# Single replacements in a minibinder against a Fulvivirga Rieske protein

The target is a Rieske 2Fe-2S domain-containing protein from Fulvivirga.

Target sequence: MKWVKIFNSLNEAKERMANKTPIKITVGNKVLCGVRINDNLHVSTNKCPHSGAALNEGRVNHLNEIICPLHSYRFNLLDGREANSQCADLEIFPVRIKEDGVYLAL

Starting binder sequence: GVEVYAITIGDPVAVSIVDPDGEVLAGFDVAKDSAAEIVRTVARLAGISPDEALELILRLMREVMDDLEEYREAERRFRERYERDKNQ

Predicted complex (target, then binder):
């Protein structure tokens, strides 16, 4: 497991990531999707498992699921499970919030 | 040896230096932290000259930025900050 530091603090994350609004995160050759829900950060692959569409162009609903912009598949941000079990699960990457920074596992 | 990553979250926001065991040795906010400190730390941990570290950081930023014009502006600002700060 390899860690990278993506923010110097949770406050920086709040400045850079609007609440419940997906954003693209690029680390080396990996393209990921980040969502902040209050003080929690969720990171997944950016490629929708069904269609390959960019999840950072989707939206987050009232159930805290990320919704693919192309075919509206819904993925749980905690475990990546698709709501109707009709496609592969979304890969979730661990995030660790510490006093000295915010860290992402690759 | 160590690995150096650039990370974008919308814009280039971080540089992270990671040891072979996968642990973070150092991490920096490109916009807020001293450019001279970033370059010197990369140089020391990677065992390269400051000039080589500067060019490595810029190359890594280019690899994670999609828009060439945005990259060229980020490059220009980082070089200017480095030249300004390296004498501190």

All structures here are generated by a model, and every effect on binding is predicted from those structures rather than measured.

## Round 1: Asp66Tyr

Replacing Asp66, in a binder loop, with tyrosine is computed to be strongly unfavorable relative to the starting design. The aspartate forms a salt bridge with target Lys24, whereas the variant cannot be placed on the target with confidence. Tyrosine is uncharged and much larger, so loss of the charge pair and added bulk are both plausible causes.

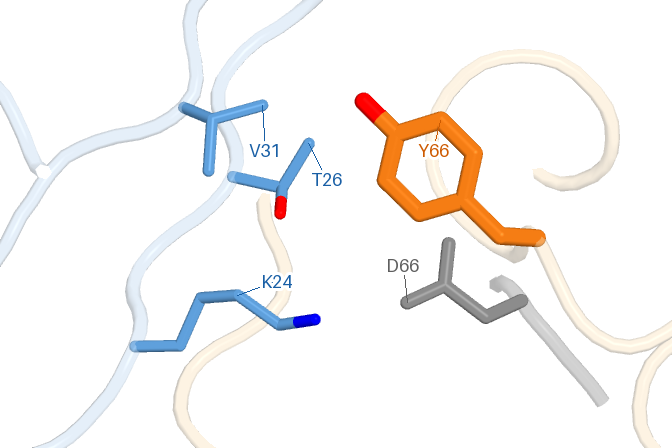
Asp66Tyr near target Lys24, Thr26 and Val31, with the old side chain in gray, the new one in orange and target residues in blue. Dashes in these pictures mark polar contacts in a single prediction; the text counts only contacts that most of the models share.

## Round 2: Val18Pro

Val18Pro, in the binder's second strand, is computed to be highly unfavorable. Val18 only grazes target Trp3 and Val4, yet the variant yields no reliable complex. Proline lacks a backbone NH and fits poorly within most strands, which suggests damage to the binder's own sheet.

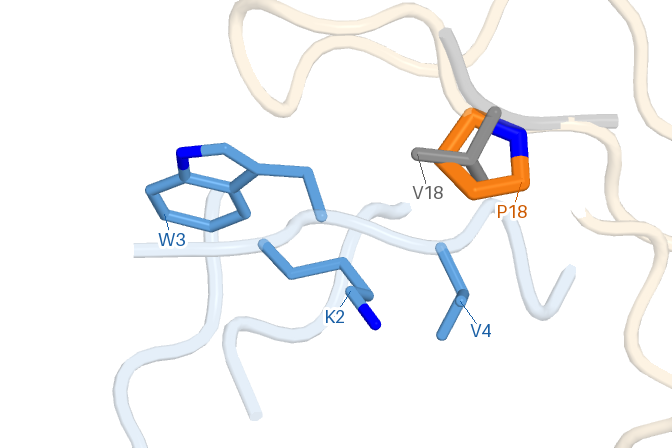
Val18Pro laid onto the earlier design's pose, beside target Lys2, Trp3 and Val4.

## Round 3: Asp29Glu

In the binder's third strand, Asp29Glu is computed to be unfavorable by a wide margin. Asp29 makes a salt bridge with target Arg16 while lying close to the negative charge of target Glu12. Glutamate keeps the charge but carries it farther out, which may upset this balance of attraction and repulsion. The variant's placement is too uncertain to confirm that.

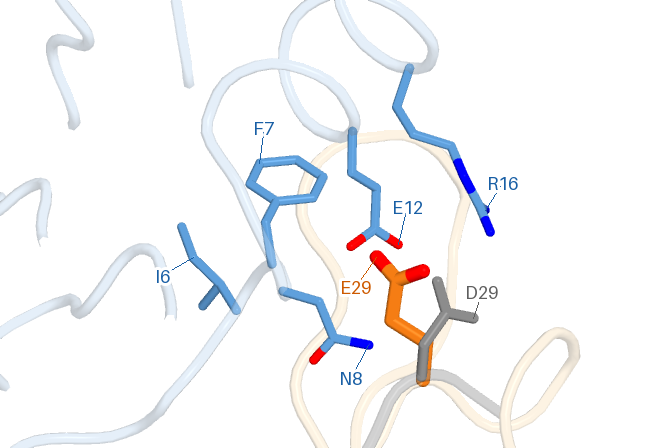
Asp29Glu overlaid on the earlier design's pose, with target residues including Glu12 and Arg16.

## Round 4: Tyr5Met

The effect of Tyr5Met, in the binder's first strand, is computed to be strongly unfavorable. Tyr5 hydrogen-bonds to target Lys2 and rests against target Val4 and Val27. With methionine, no dependable arrangement of the two proteins emerges. A flexible thioether offers neither the hydroxyl nor the flat ring, and either loss could matter.

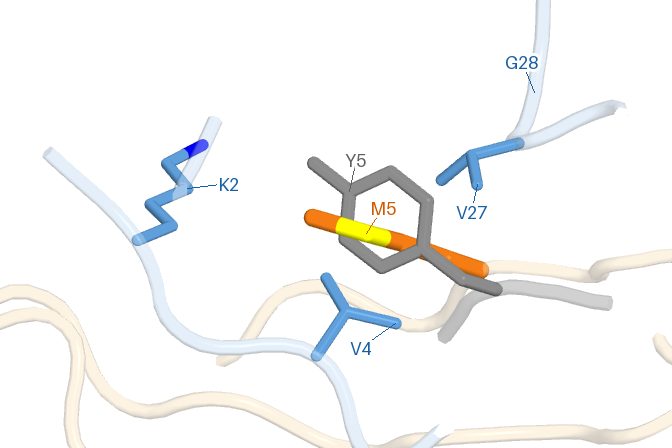
Tyr5Met with target Lys2, Val4, Val27 and Gly28.

## Round 5: Gly27Val

Gly27Val, in the binder's third strand, is computed to be very unfavorable. The glycine lies just within reach of target Lys5 and Asn8, and the valine variant has no well-defined position on the target. A branched side chain may not fit where the two chains approach each other.

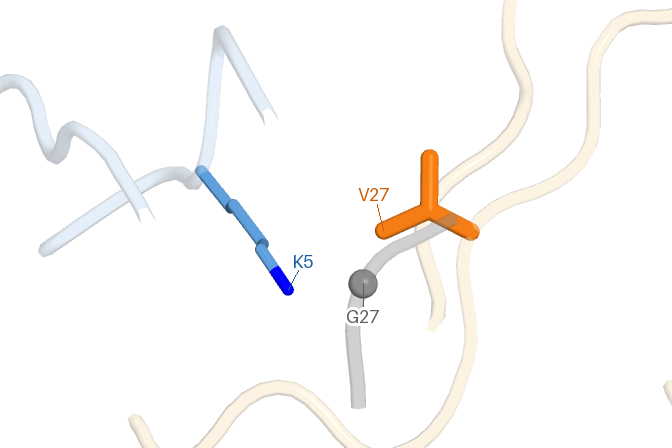
Gly27Val beside target Lys5.

## Round 6: Gly27Trp

At the same binder position, Gly27Trp is computed to be strongly unfavorable. Glycine's slight contact with target Lys5 and Asn8 again gives way to an uncertain complex. The results for valine and tryptophan together suggest that this site has little room for a side chain, or that it depends on glycine's backbone freedom.

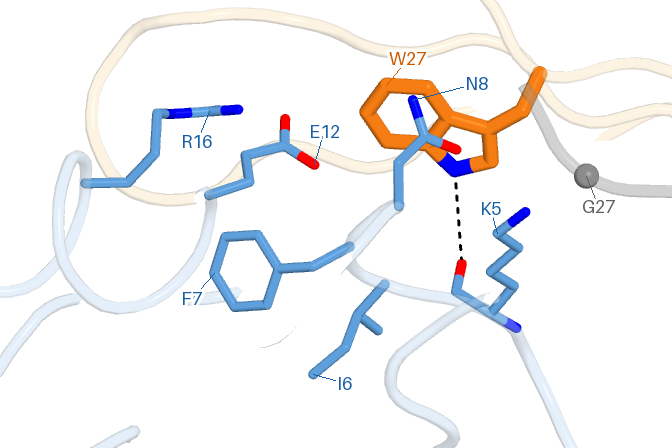
Gly27Trp with target Lys5, Ile6, Phe7, Asn8, Glu12 and Arg16.

## Round 7: Glu3Arg

The charge reversal Glu3Arg, in the binder's first strand, is computed to be highly unfavorable. Glu3 forms a salt bridge with target Lys2, while the variant gives no trustworthy contacts to compare. Arginine would put a positive charge beside that lysine, probably turning attraction into repulsion.

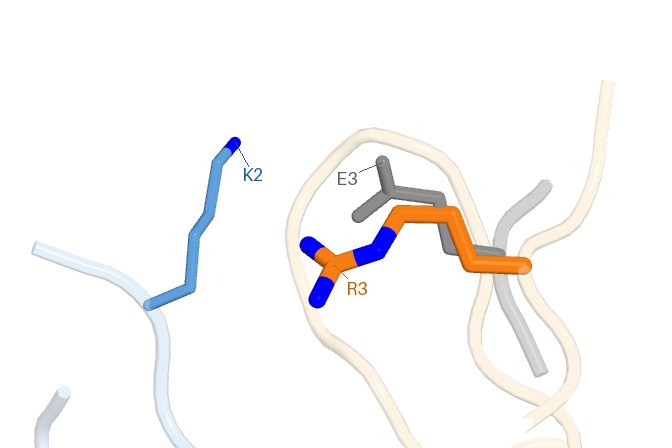
Glu3Arg next to target Lys2.

## Round 8: Phe28Trp

Phe28Trp, in the binder's third strand, is computed to be sharply unfavorable, leaving the starting design as the best design so far. Phe28 has only marginal contact with target Asn8, and the variant cannot be positioned reliably. So slight a contact does not explain the result, although the larger ring may disturb the binder's own packing.

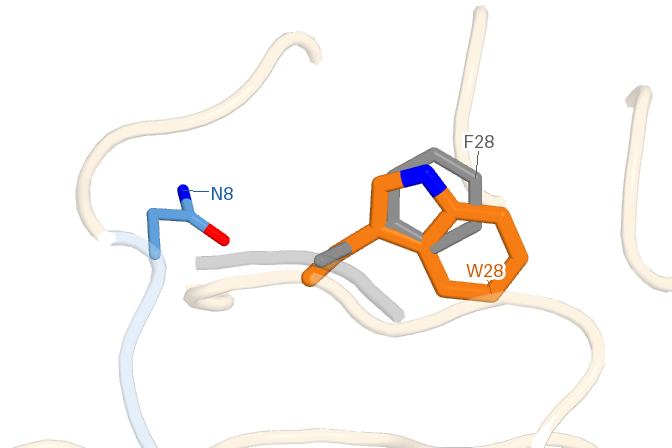
Phe28Trp superimposed on the earlier design's pose, near target Asn8.

## Round 9: Thr8Leu

Thr8Leu, in the binder's first strand, is computed to be favorable and is carried forward. Both residues make the same backbone-to-backbone hydrogen bond with target Thr26, so the contact changes lie elsewhere. Binder Glu3 now packs against target Lys2, binder Ile7 meets target Val4, and the backbone of binder Ile9 gains a hydrogen bond to target Arg16. The salt bridge from binder Asp29 to that arginine is lost. Leucine may act indirectly, by shifting how the strand sits against the target.

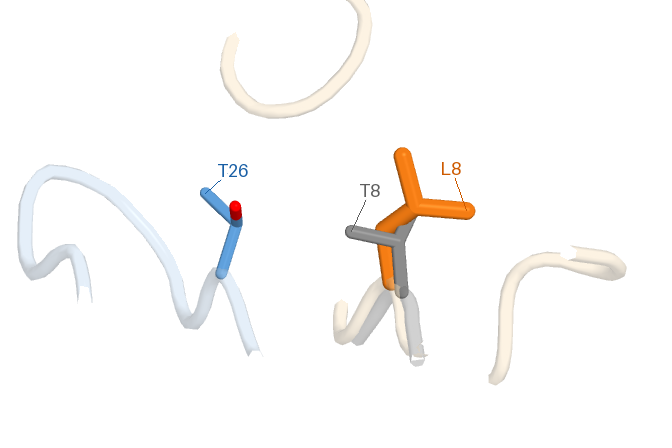
Thr8Leu alongside target Thr26.

## Round 10: Arg81Lys

Added to Thr8Leu, the replacement Arg81Lys in the binder's third helix is computed to be favorable. Neither arginine nor lysine makes a lasting contact with the target, and the charge is unchanged, so the interface offers no explanation. The best design so far now carries Thr8Leu + Arg81Lys.

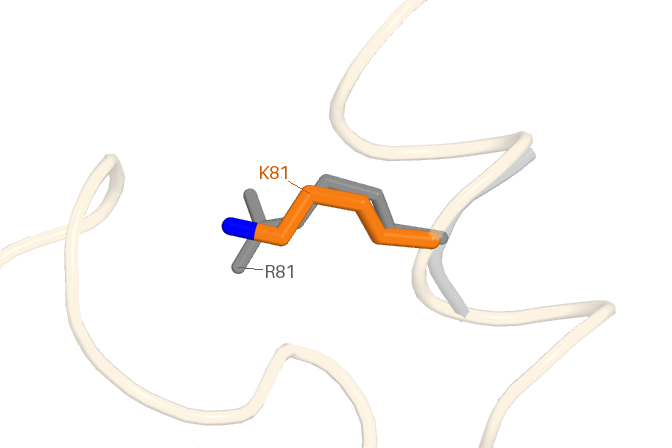
Arg81Lys, with no target residue close enough to be drawn.

## Round 11: Ile9Trp

Against this new best design, Ile9Trp in the binder's first strand is computed to be strongly unfavorable. Ile9 nestles against a hydrophobic patch of target Ile6, Phe7, Ile23 and Ile25, and its backbone hydrogen-bonds to target Arg16. No convincing complex is obtained with tryptophan. Its broad, rigid ring probably cannot follow a surface that suits a compact, branched side chain.

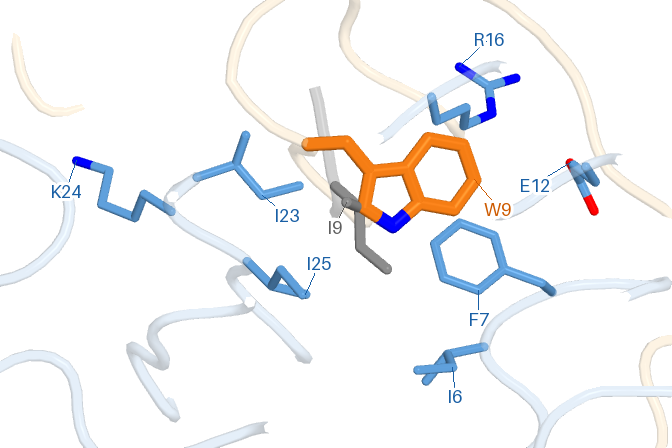
Ile9Trp among target residues including Ile6, Phe7, Arg16, Ile23 and Ile25.

## Round 12: Lys32Met

The binder loop replacement Lys32Met is computed to be very unfavorable. In the best design so far, Lys32 only brushes target Glu12, and methionine keeps no consistent target contact. That difference is small for so large an effect. Lys32 does pair with target Glu15 in the starting design, however, so a positive charge near these acidic residues may be useful.

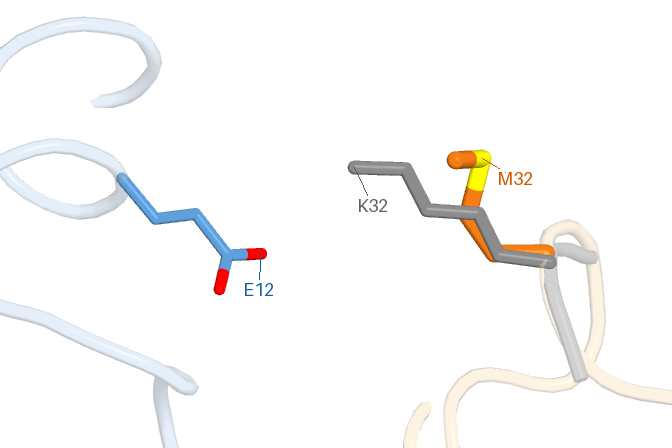
Lys32Met near target Glu12.

## Round 13: Asp21Pro

Asp21Pro, in a binder loop, is computed to be highly unfavorable. Both residues make only glancing contact with target Met1. Elsewhere, packing against target Lys2 passes from binder Glu3 to binder Tyr5, and Tyr5 loses target Leu106. Proline may strain the loop next to binder Gly22, which pairs with the backbone of target Trp3, but the contact changes do not clearly account for the size of the effect.

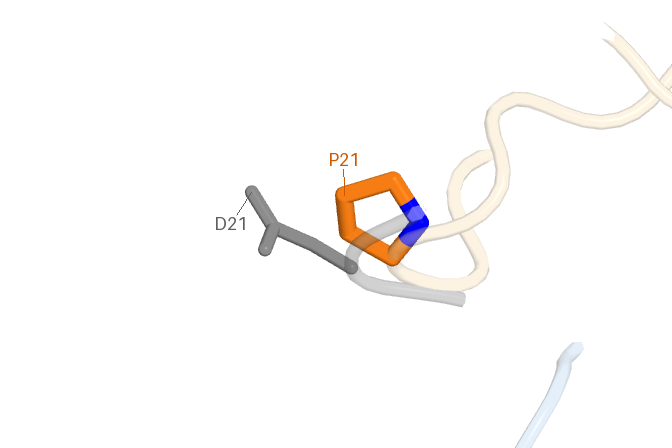
Asp21Pro, with no target residue near enough to appear.

## Round 14: Glu63Asp

Shortening a side chain in the binder's second helix through Glu63Asp is computed to be strongly unfavorable. Glu63 lightly touches target Gly28, and aspartate lightly touches target Thr26 and Gly28. These contacts leave the result unexplained. One possibility is that aspartate, a poorer helix former, unsettles the segment that presents binder Val64 and Asp66 to the target.

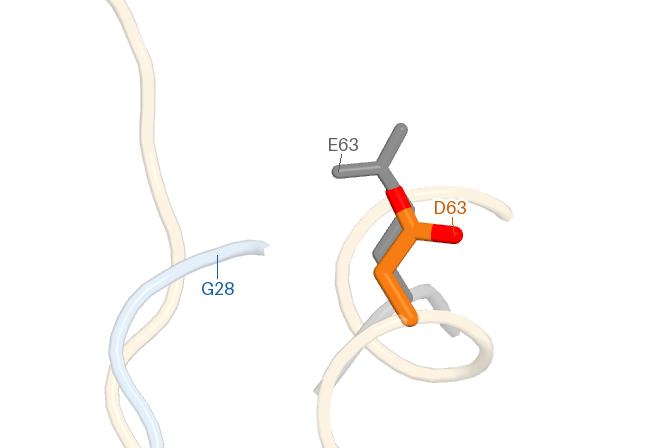
Glu63Asp beside target Gly28.

## Round 15: Ile9Leu

Ile9Leu, in the binder's first strand, is computed to be unfavorable, though less so than Ile9Trp. Leucine still lies against target Ile6, Phe7 and Ile25, but loses target Ile23 and the backbone hydrogen bond to target Arg16. Binder Ala6 and Val64 lose their respective backbone bond and packing with target Gly28, and binder Glu3 no longer packs against target Lys2.

Salt bridges return between binder Asp29 and target Arg16 and between binder Lys32 and target Glu15, although Lys32 also approaches the like charge of Arg16. These gains apparently do not compensate. Because leucine and isoleucine are isomers, the result suggests that the position of the branch matters here.

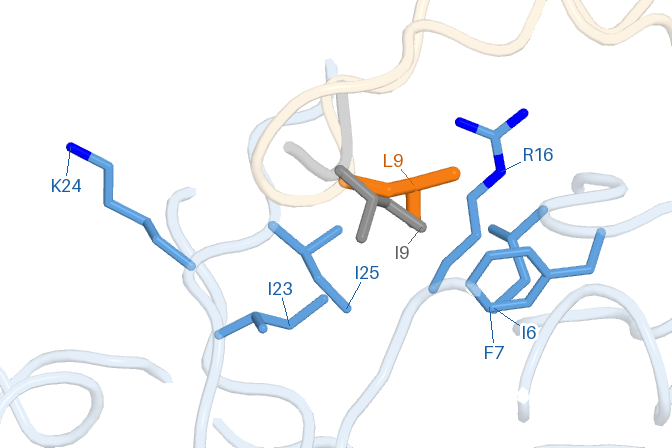
Ile9Leu with target Ile6, Phe7, Arg16, Ile23, Lys24 and Ile25.

## Round 16: Ile9Met

Ile9Met, at the same binder site, is computed to be strongly unfavorable, so Thr8Leu + Arg81Lys remains the best design so far. Methionine retains contact with target Ile6, Phe7 and Ile25 and the backbone bond to Arg16, but it too misses Ile23. Binder Val24 gains packing with target Lys5, while binder Tyr5 loses target Val27 and Leu106, and binder Ser16 loses target Val4. Tryptophan, leucine and methionine are all hydrophobic and all fall short, which points to a need for isoleucine's particular shape.

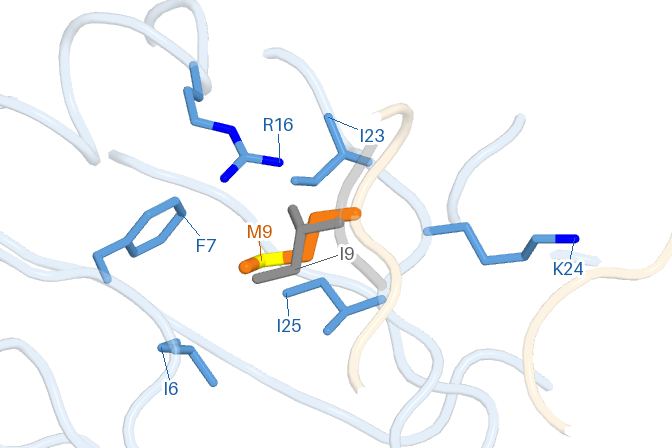
Ile9Met among target Ile6, Phe7, Arg16, Ile23, Lys24 and Ile25.

## Round 17: Pro12Tyr

In the binder's second strand, Pro12Tyr is computed to be favorable and joins the replacements carried forward. Proline scarcely reaches target Arg16. Tyrosine lies against target Ile6, Phe7 and Arg16 and hydrogen-bonds to the backbone of Ile6. The benefit probably comes from a ring that covers more of the hydrophobic patch, together with a hydroxyl able to satisfy an exposed backbone group.

Other contacts shift as well. Binder Ile7 moves from target Val4 to Ile6, which binder Ile9 gives up. Binder Tyr5 gains packing with target Lys2, binder Lys32 regains its salt bridge with target Glu15, and binder Ala6 loses its backbone bond to target Gly28.

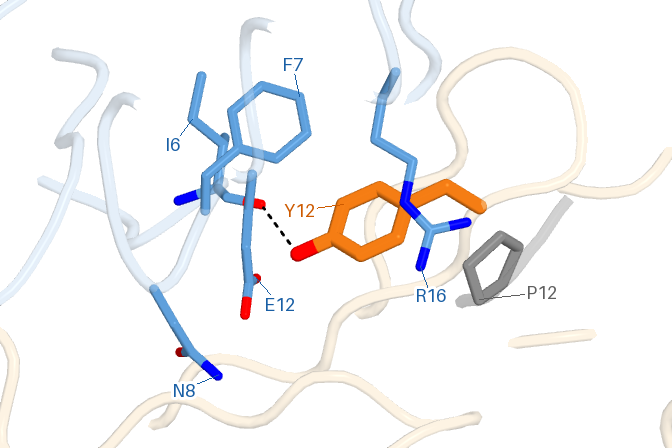
Pro12Tyr with target Ile6, Phe7, Asn8, Glu12 and Arg16.

## Round 18: Asp33Asn

Asp33Asn, in a binder loop, is computed to be roughly neutral and is not retained. Aspartate's hydrogen bond to target Asn8 fades to a faint contact with asparagine, while binder Val24 gains packing with target Lys5. Either the bond and the negative charge contribute little, or the new packing offsets their loss.

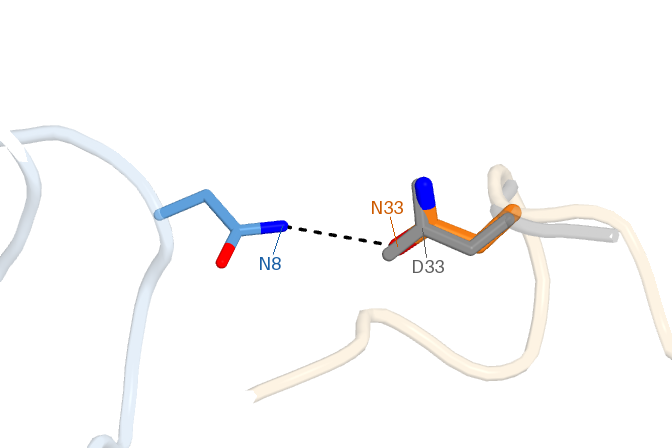
Asp33Asn next to target Asn8.

## Round 19: Phe28Tyr

The effect of Phe28Tyr, in the binder's third strand, is computed to be about neutral, and phenylalanine stays. Its slight contact with target Asn8 is lost with tyrosine, which has no persistent partner on the target. Taken with Phe28Trp, tested on the starting design, this suggests that the site accepts an added hydroxyl more readily than a larger ring system.

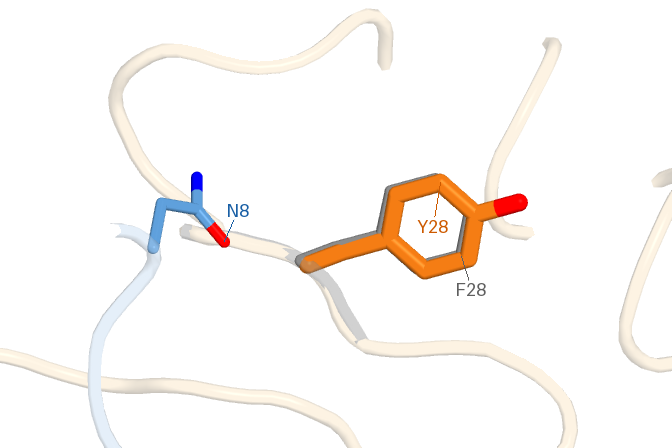
Phe28Tyr near target Asn8.

## Thr8Leu + Pro12Tyr + Arg81Lys

The best design overall carries Thr8Leu + Pro12Tyr + Arg81Lys. The combination is computed to be strongly favorable relative to the starting design, and its interface is predicted with confidence.

Final binder sequence: GVEVYAILIGDYVAVSIVDPDGEVLAGFDVAKDSAAEIVRTVARLAGISPDEALELILRLMREVMDDLEEYREAERRFREKYERDKNQ

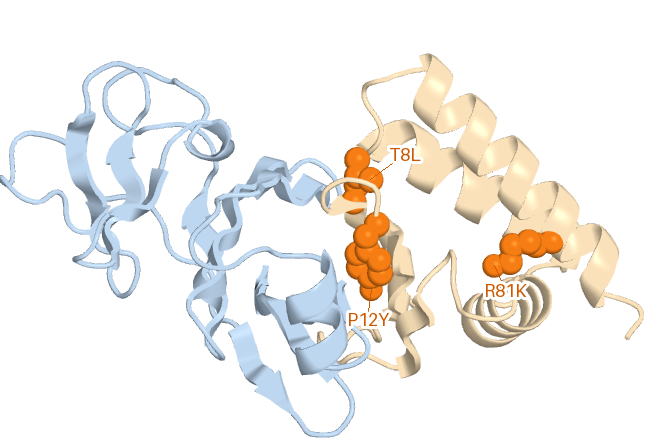
The whole final complex, with the target in pale blue, the binder in pale orange and the side chains of Thr8Leu + Pro12Tyr + Arg81Lys as orange spheres.

## What the predictions favor against this target

The predictions favor closely fitted hydrophobic side chains against the target's strands. Binder position 9 prefers isoleucine, which meets target Phe7, Ile23 and Ile25. Tyrosine suits binder positions 5 and 12, where it combines packing with a hydrogen bond, to target Lys2 and the Ile6 backbone respectively. Binder Ile7, Ser16, Val24 and Val64 extend the modelled contact surface, although no round varies them. Backbone hydrogen bonds join binder Leu8 to target Thr26 and binder Gly22 to target Trp3. Leucine at binder position 8 and lysine at 81 are preferred for reasons that appear indirect.

Around this center, the predictions favor complementary charges: binder Glu3 by target Lys2, binder Asp66 by target Lys24, and binder Lys32 by target Glu15. They argue against removing or reversing those charges, adding bulk at binder Gly27, placing tryptophan at binder position 28, and introducing proline at 18 or 21. Similar chemistry is no guarantee of a similar result, since exchanging aspartate and glutamate at binder position 29 or 63 is computed to be strongly unfavorable.